The surface we are looking at belongs to an acetoacetate decarboxylase from Actinomycetota. It combines helices, strands and nearby loops, and many of its side chains are acidic. Our binder is a 121-residue nanobody that covers this patch with its three binding loops, CDR1, CDR2 and CDR3.

Here is the target: MTAVTPDPAYPVASFEAPAPYGYIYAGKSVSPPSGPPLVRRSAERDDVIEEWRAIARTLAARPDVVKATVYQAVLIPPIKGTPAWDVLLLVQTASPEAVPDVRSALPADELDADSVMAMRNPKRIGETERTMAGTFLFNHFTAPSPERGLAVWETLTGWYTVKTGIDNSTPLQPVGDGRFAVVNYVRLPCGPVRFLLLRQLARPSFWRFVRGRLTSHGMVSYPILAKVV

And here is the starting nanobody: QVQLQESGGGLVQPGGSLRLSCAASGFTFSVYKDSWVRQAPGEGREWVSTIRERRNKTYYADSVEGRFTIARDNVKNTLYLLMDSLKSDDTAVYYCARKARVNEYGAEEYWGQGTQVTVSS

Backbone model:
């Protein structure tokens, strides 16, 4: 396995202590895009969103839940293997120890999620939820191991800080087994199209450094860009 | 082995009616929804209608609303599409699709092989 080392051109960001919370992350693919990556209007998805918002309100009333937030995807890049979840739920529990009780309280039949993951935050940059306005990124990484995924994420933080203006990142890792080694939760500094096209894809260093590091460490990313509903 | 098998297609005159069936077998996990999708020659696939397991709520594409009806018989494990007031633009191969859970990471979408509907004078 290749060692994971920082690039001096992109110094690693200053990390905060782990968030003191537990997390539950759920996704559902209702009407994902089938050509252009932009998520289009769907009566079916609108109904699912209202159902999930009602669930989120019930969860948020619990003393062991800090908040429960529903997101609608606005852009899902057409990457083979993408989870393509166009409705997301993120539940922040009062502590990591509260996750099992809150997880058990999820109304599984009503939620009808494609996936539900108990997660923790081992490390972070800034405050992703300083505001709930704007566009959020849920970037799902497969990796050879959770440790490898986090280590590579650490080395990429400098590029994103320097080149895109991102000032926050809350990587989430599953408690137990899961497909994704990291789900990186980020609030974007601008809209989803401007961020992906102008701040990332148009930069040669994105392909050289970011994609190069992912590829060399056996990692694939599956981004979903979403807004709070 | 999960399987979806469509039937009931054929040749019909404009203004006519057809009922498509889709027999499902081998599904052992929870089902989320069933859909009909069609593909005309030289075109991409076009979503037609969906019925959710939850409360049997139905949804239709604008091009078929008021003319087509989706229904499911859970006892026979069969999905139907009742097509009325057929037009030449409805000529296509019609596929049924089912979204069902396969493991802890997600659900999969399963497809039948399709049945031809031809509306011509």
């Amino acid at each position: 396995m290749t060692a994971v080392t920082p690039d001096p051109a992109y110094p690693v960001a200053s990390f905060e202590a782990p968030a003191p919370y537990g997390y539950i992350y759920a996704g559902k693919s209702v009407s994902p895009p089938s050509g252009p990556p932009l998520v289009r209007r769907s009566a079916e998805r609108d109904d699912v969103i209202e159902e999930w918002r009602a669930i989120a309100r019930t969860l948020a009333a619990r003393p062991d839940v800090v908040k429960a937030t529903v997101y609608q995807a606005v852009l899902i890049p057409p990457i083979k293997g993408t989870p393509a979840w166009d409705v997301l739920l993120l539940v922040q529990t009062a502590s990591p120890e509260a996750v099992p009780d809150v997880r058990s309280a999820l109304p599984a039949d009503e939620l009808d999620a494609d996936s539900v993951m108990a997660m923790r935050n081992p490390k972070r940059i800034g405050e992703t939820e300083r505001t709930m306005a704007g566009t959020f990124l849920f970037n799902h990484f497969t990796a050879p191991s959770p440790e490898r995924g986090l280590a590579v994420w650490e080395t990429l933080t400098g590029w994103y800080t320097v080149k895109t203006g991102i000032d926050n990142s809350t990587p989430l890792q599953p408690v137990g087994d899961g497909r994704f080694a990291v789900v990186n939760y980020v609030r974007l500094p601008c809209g989803p199209v401007r961020f992906l096209l102008l701040r990332q894809l148009a930069r040669p260093s994105f392909w050289r450094f970011v994609r190069g590091r992912l590829t060399s460490h056996g990692m694939v990313s599956y981004p979903i860009l979403a807004k709070v509903v | 082995q999960v399987q979806l098998q469509e039937s009931g297609g054929g040749l019909v005159q404009p203004g006519g009616s057809l009922r498509l069936s889709c027999a499902a077998s081998g599904f052992t996990f929870s089902v989320y929804k069933d859909s009909w999708v069609r593909q005309a020659p030289g075109e991409g696939r076009e979503w037609v209608s969906t019925i959710r397991e939850r409360r049997n709520k139905t949804y239709y594409a604008d091009s078929v609303e008021g003319r087509f009806t989706i229904a499911r018989d859970n006892v026979k494990n069969t999905l139907y599409l009742l097509m009325d007031s057929l037009k030449s633009d409805d000529t296509a191969v019609y596929y049924c699709a089912r979204k069902a859970r396969v493991n802890e990471y997600g659900a999969e979408e399963y497809w039948g092989q399709g049945t031809q509907v031809t509306v011509s004078s």

Numbering is sequential along each chain and follows no antibody scheme. All structures and outcomes here come from a structural model, so they are plausible predictions that no experiment has checked. We compare each mutant with the reference, the best design so far.

## Position 105

We begin in CDR3, changing tyrosine 105 to aspartate, and the mutant ranks about the same. The tyrosine only grazes the target's Asp114, Ser115 and Asp177, and the aspartate makes no lasting contact, so there is apparently little to lose. We keep the starting design.

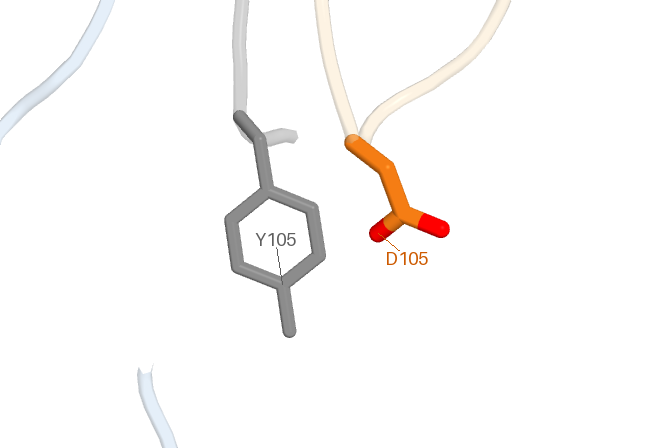
Tyrosine 105 to aspartate, with the old binder overlaid on the new pose, the old side chain gray and the new orange; target residues, blue elsewhere, are too distant to appear. These views use one predicted model apiece and draw its polar contacts as dashes; only those that persist from model to model count as bonds in the text.

## Positions 33 and 53

Next we pair lysine 33 to arginine in CDR1 with glutamate 53 to glutamine in CDR2. Together they are predicted to strengthen binding.

Arg33 keeps the lysine's hydrogen bond to the target's Val30 backbone and its salt bridge with Glu44. Position 53 has no steady partner either way, though removing a negative charge may suit this acidic surface. Meanwhile, the binder's Tyr105 settles against the target's Arg103 and forms a backbone hydrogen bond with Val116. We cannot credit either mutation alone, and both enter the reference.

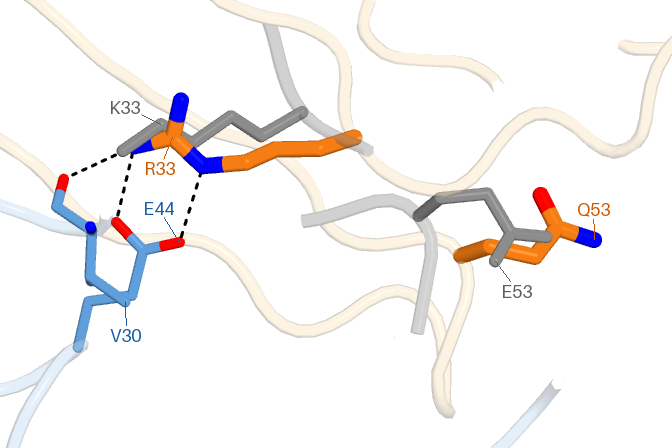
Lysine 33 to arginine and glutamate 53 to glutamine, with the target's Val30 and Glu44.

## Positions 52 and 59

In CDR2, we change arginine 52 to lysine and tyrosine 59 to tryptophan. This mutant ranks far lower.

Lys52 still pairs with the target's Glu51 but loses the arginine's packing against Glu44, while Trp59 preserves the tyrosine's contacts. The binder's Tyr32 and Arg54 also stop resting against the target's Asp112 and Glu51, respectively. Either mutation could be responsible, and we keep neither.

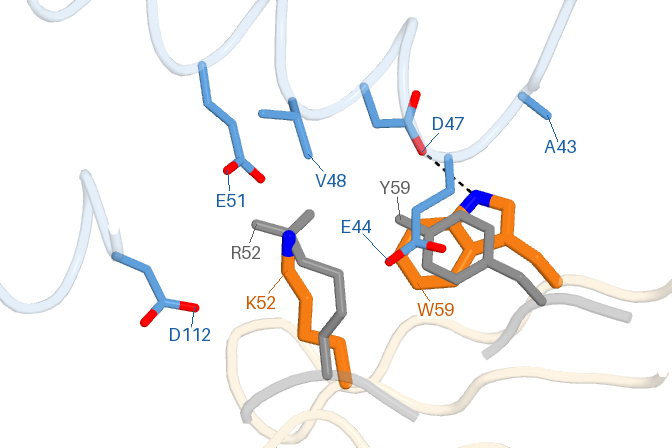
Arginine 52 to lysine and tyrosine 59 to tryptophan, with target residues including Glu44, Asp47 and Glu51.

## Position 107

Changing alanine 107 to lysine in CDR3 leaves predicted affinity essentially unchanged. The alanine shares a backbone hydrogen bond with the target's Asp114. The lysine instead forms salt bridges with Asp112 and Asp114, but approaches the target's positive Lys28, and the binder's Tyr105 loses its backbone bond. Gains and losses may cancel, and alanine stays.

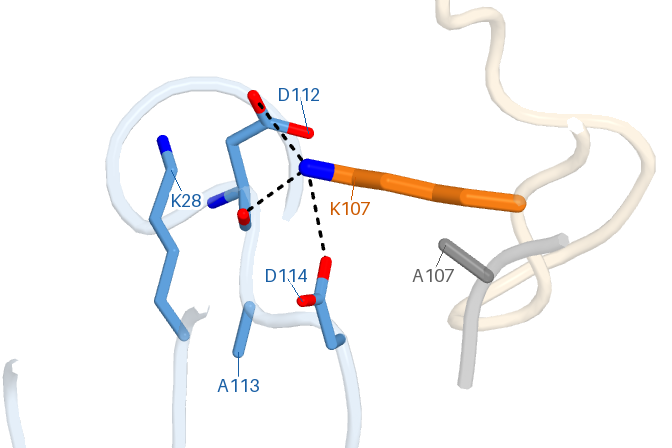
Alanine 107 to lysine, with the target's Lys28, Asp112, Ala113 and Asp114.

## Position 33

Arginine 33 to valine is expected to reduce affinity sharply. The short, nonpolar valine keeps neither bond to the target's Val30 and Glu44. The pose shifts, and the binder's Arg54 loses its salt bridge to the target's Glu51. This suggests that a long, positive side chain here anchors the nanobody, and we retain arginine.

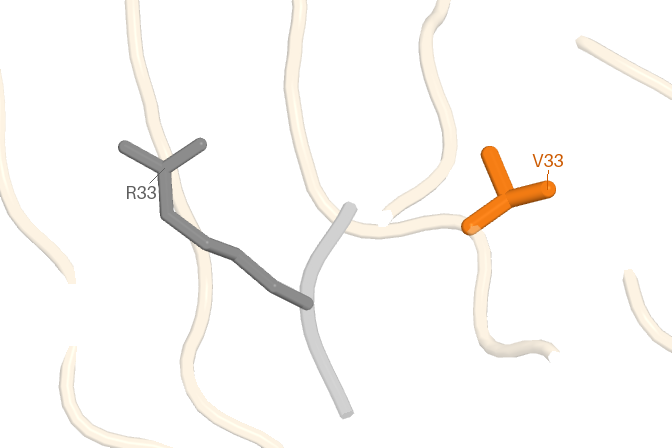
Arginine 33 to valine, with the old binder overlaid on the new pose.

## Positions 99 and 105

Now we combine lysine 99 to glutamate with tyrosine 105 to tryptophan, both in CDR3. The predicted effect is strongly negative.

Lys99 bonds to the target's Ser29 backbone and pairs with Asp114. Glutamate pairs with the target's Lys28 instead, but puts a negative charge beside Asp114. Trp105 keeps the tyrosine's contacts and adds packing against the target's Val116. The charge reversal is the likelier cause, though this pair cannot establish that. We drop both.

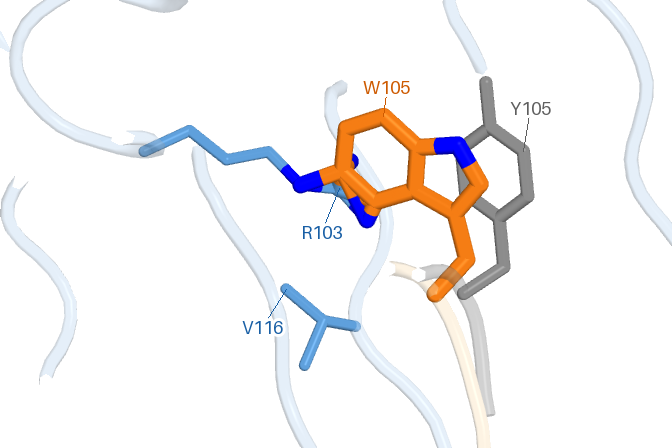
Tyrosine 105 to tryptophan, with the target's Arg103 and Val116.

## Position 59

With tyrosine 59 to arginine, the design ranks far lower. The tyrosine lies across the target's helical Ala43, Glu44 and Asp47, hydrogen bonding to the last. The mutant cannot be placed reliably, so we have no new contacts to explain the result. Tyrosine stays.

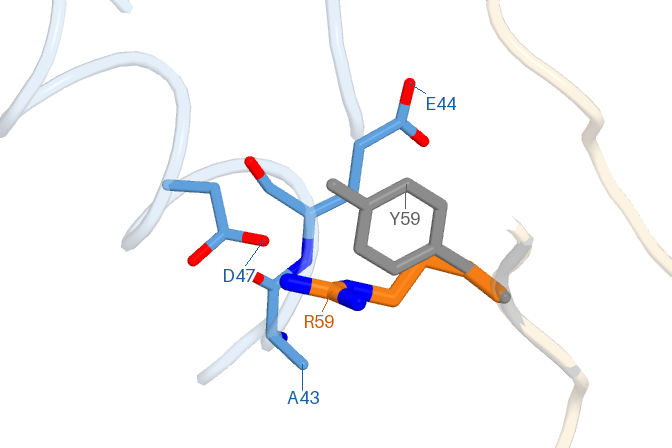
Tyrosine 59 to arginine, overlaid on the earlier pose beside the target's Ala43, Glu44 and Asp47.

## Position 101

Back in CDR3, arginine 101 to phenylalanine is predicted to weaken binding. The arginine donates a hydrogen bond to the target's Ala113 backbone, whereas the ring simply leans on Asp112. The binder's Tyr32 and Arg54 also lose packing. A positive donor seems better suited to this acidic loop, and the reference stands.

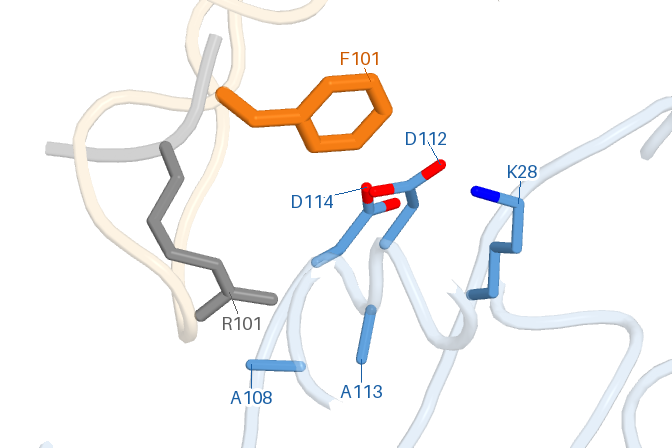
Arginine 101 to phenylalanine, with target residues including Asp112, Ala113 and Asp114.

## Positions 32 and 52

Here tyrosine 32 to valine, in CDR1, accompanies arginine 52 to lysine. Expected affinity falls steeply.

Valine still touches the target's Asp112, but Lys52 lacks the arginine's salt bridge with Glu51, and several contacts elsewhere rearrange. Both mutants carrying Lys52 fare badly, which casts suspicion on it without isolating it. Neither mutation is kept.

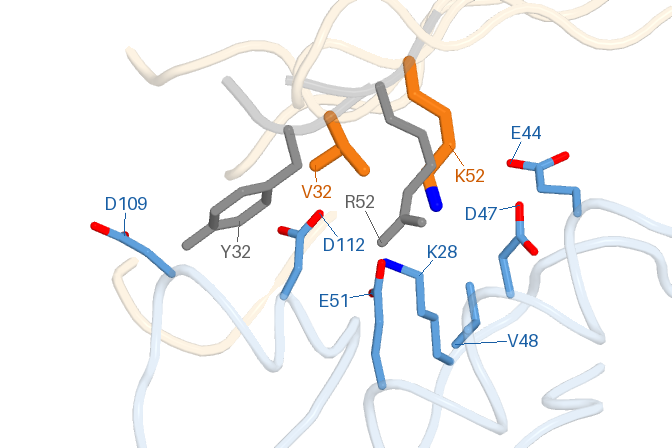
Tyrosine 32 to valine and arginine 52 to lysine, with target residues including Glu44, Glu51 and Asp112.

## Position 32

Tyrosine 32 to threonine is expected to enhance affinity. Both residues sit against the target's Asp112, but threonine also hydrogen bonds to it. Its hydroxyl, held much closer to the backbone, is presumably better placed for that carboxylate. This mutant becomes the reference.

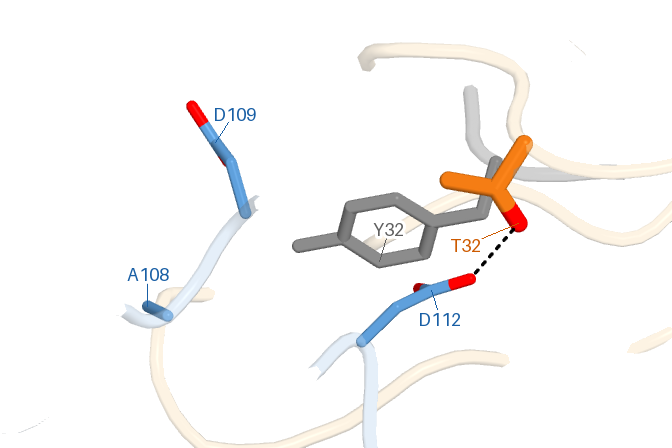
Tyrosine 32 to threonine, with the target's Ala108, Asp109 and Asp112.

## Position 99

For lysine 99 to glycine, the predicted effect is large and negative. Removing the side chain removes its bonds to the target's Ser29 and Asp114, and the binder's Ala107 loses its backbone bond to Asp114 too. As the glutamate mutant hinted, this site appears to need a positive hydrogen bond donor. We keep lysine.

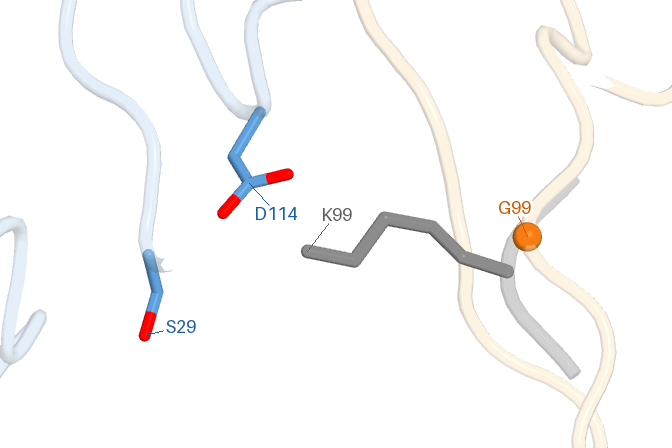
Lysine 99 to glycine, with the target's Ser29 and Asp114.

## Position 105 again

On its own, tyrosine 105 to tryptophan ranks level with the reference. The larger ring keeps the contacts with the target's Arg103 and Val116 and also reaches Leu106 and Ala108, to no evident benefit. Tyrosine stays, and the result further implicates Glu99 in the earlier pair.

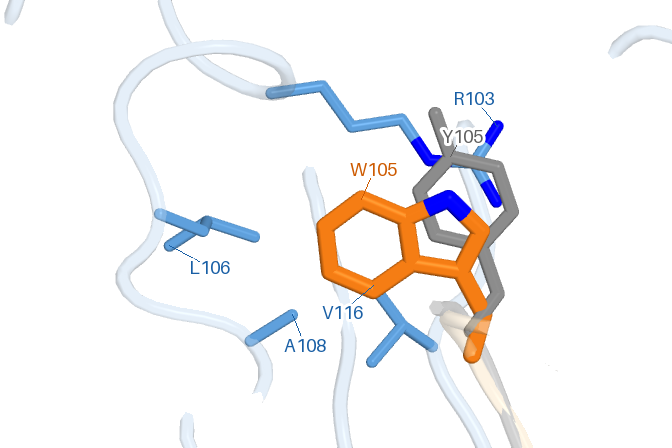
Tyrosine 105 to tryptophan, with the target's Arg103, Leu106, Ala108 and Val116.

## Position 104

Next door in CDR3, we change glutamate 104 to aspartate, and the mutant ranks higher. Glutamate only brushes the target's Ala108, while aspartate nestles against it. The charge is the same, so the shorter side chain probably just fits better. Asp104 joins the reference.

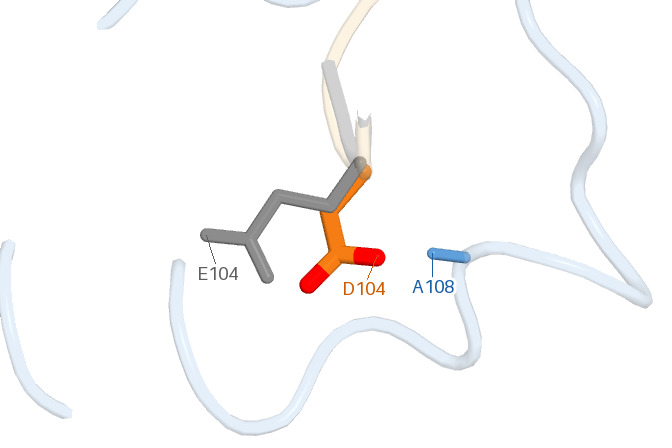
Glutamate 104 to aspartate, with the target's Ala108.

## Position 106

Glycine 106 to asparagine, also in CDR3, makes no appreciable difference to predicted binding. Glycine skims the target's Ala113 and Asp114, and asparagine adds only a glancing contact with Ser115. The amide apparently finds no firm partner, and glycine remains.

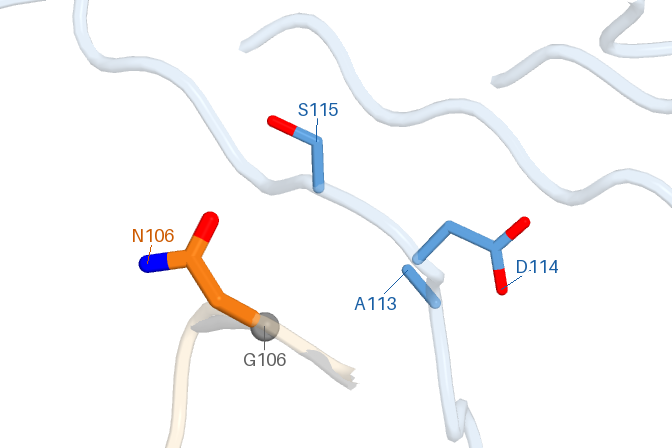
Glycine 106 to asparagine, with the target's Ala113, Asp114 and Ser115.

## Position 32 again

Returning threonine 32 to tyrosine is predicted to weaken binding greatly. Tyrosine still touches the target's Asp112, but hydrogen bonds to Asp114 instead. The binder's Arg101 and Asp104 lose their packing against the target's Asp112 and Ala108, respectively. The bulky ring may unsettle CDR3, at greater cost now that Asp104 is present. Threonine stays.

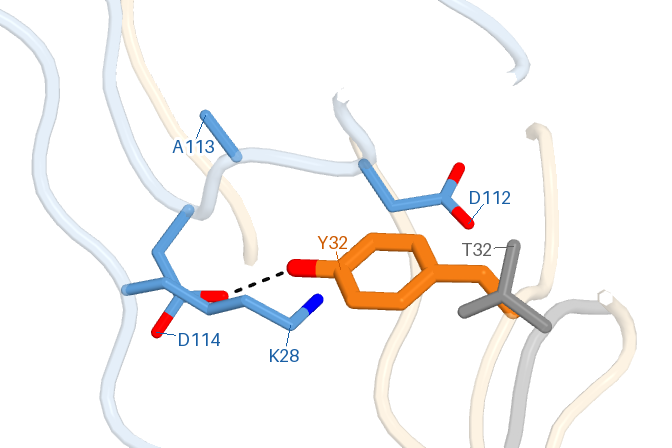
Threonine 32 to tyrosine, with the target's Lys28, Asp112, Ala113 and Asp114.

## What this surface favors

The best design carries tyrosine 32 to threonine, lysine 33 to arginine, glutamate 53 to glutamine and glutamate 104 to aspartate. It ranks far higher than the start, and its interface is predicted with confidence.

Here is its sequence: QVQLQESGGGLVQPGGSLRLSCAASGFTFSVTRDSWVRQAPGEGREWVSTIRQRRNKTYYADSVEGRFTIARDNVKNTLYLLMDSLKSDDTAVYYCARKARVNDYGAEEYWGQGTQVTVSS

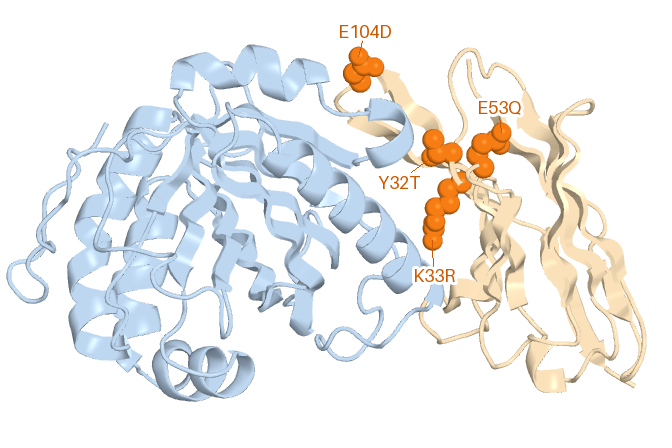
The whole final complex, with the target pale blue, the binder pale orange and the side chains that differ from the start as orange spheres.

The predictions favor long, positive side chains with specific partners. The binder's Arg33 and Lys99 each engage both a target carboxylate and the target's backbone, as does Arg101 in the final design. In CDR2, Arg52 and Arg54 pair with the target's Glu51, and Lys57 with its Asp47.

Around those charges, the predictions favor tyrosine at binder position 59, a small hydroxyl-bearing residue at 32 and the shorter acid at 104. Position 105 contributes a backbone bond and accepts either tyrosine or tryptophan. They argue against removing the positive charge at 33, 99 or 101, or restoring the ring at 32. Nor do they reward positive charge everywhere: lysine at 107 gains nothing, and arginine at 59 ranks far lower.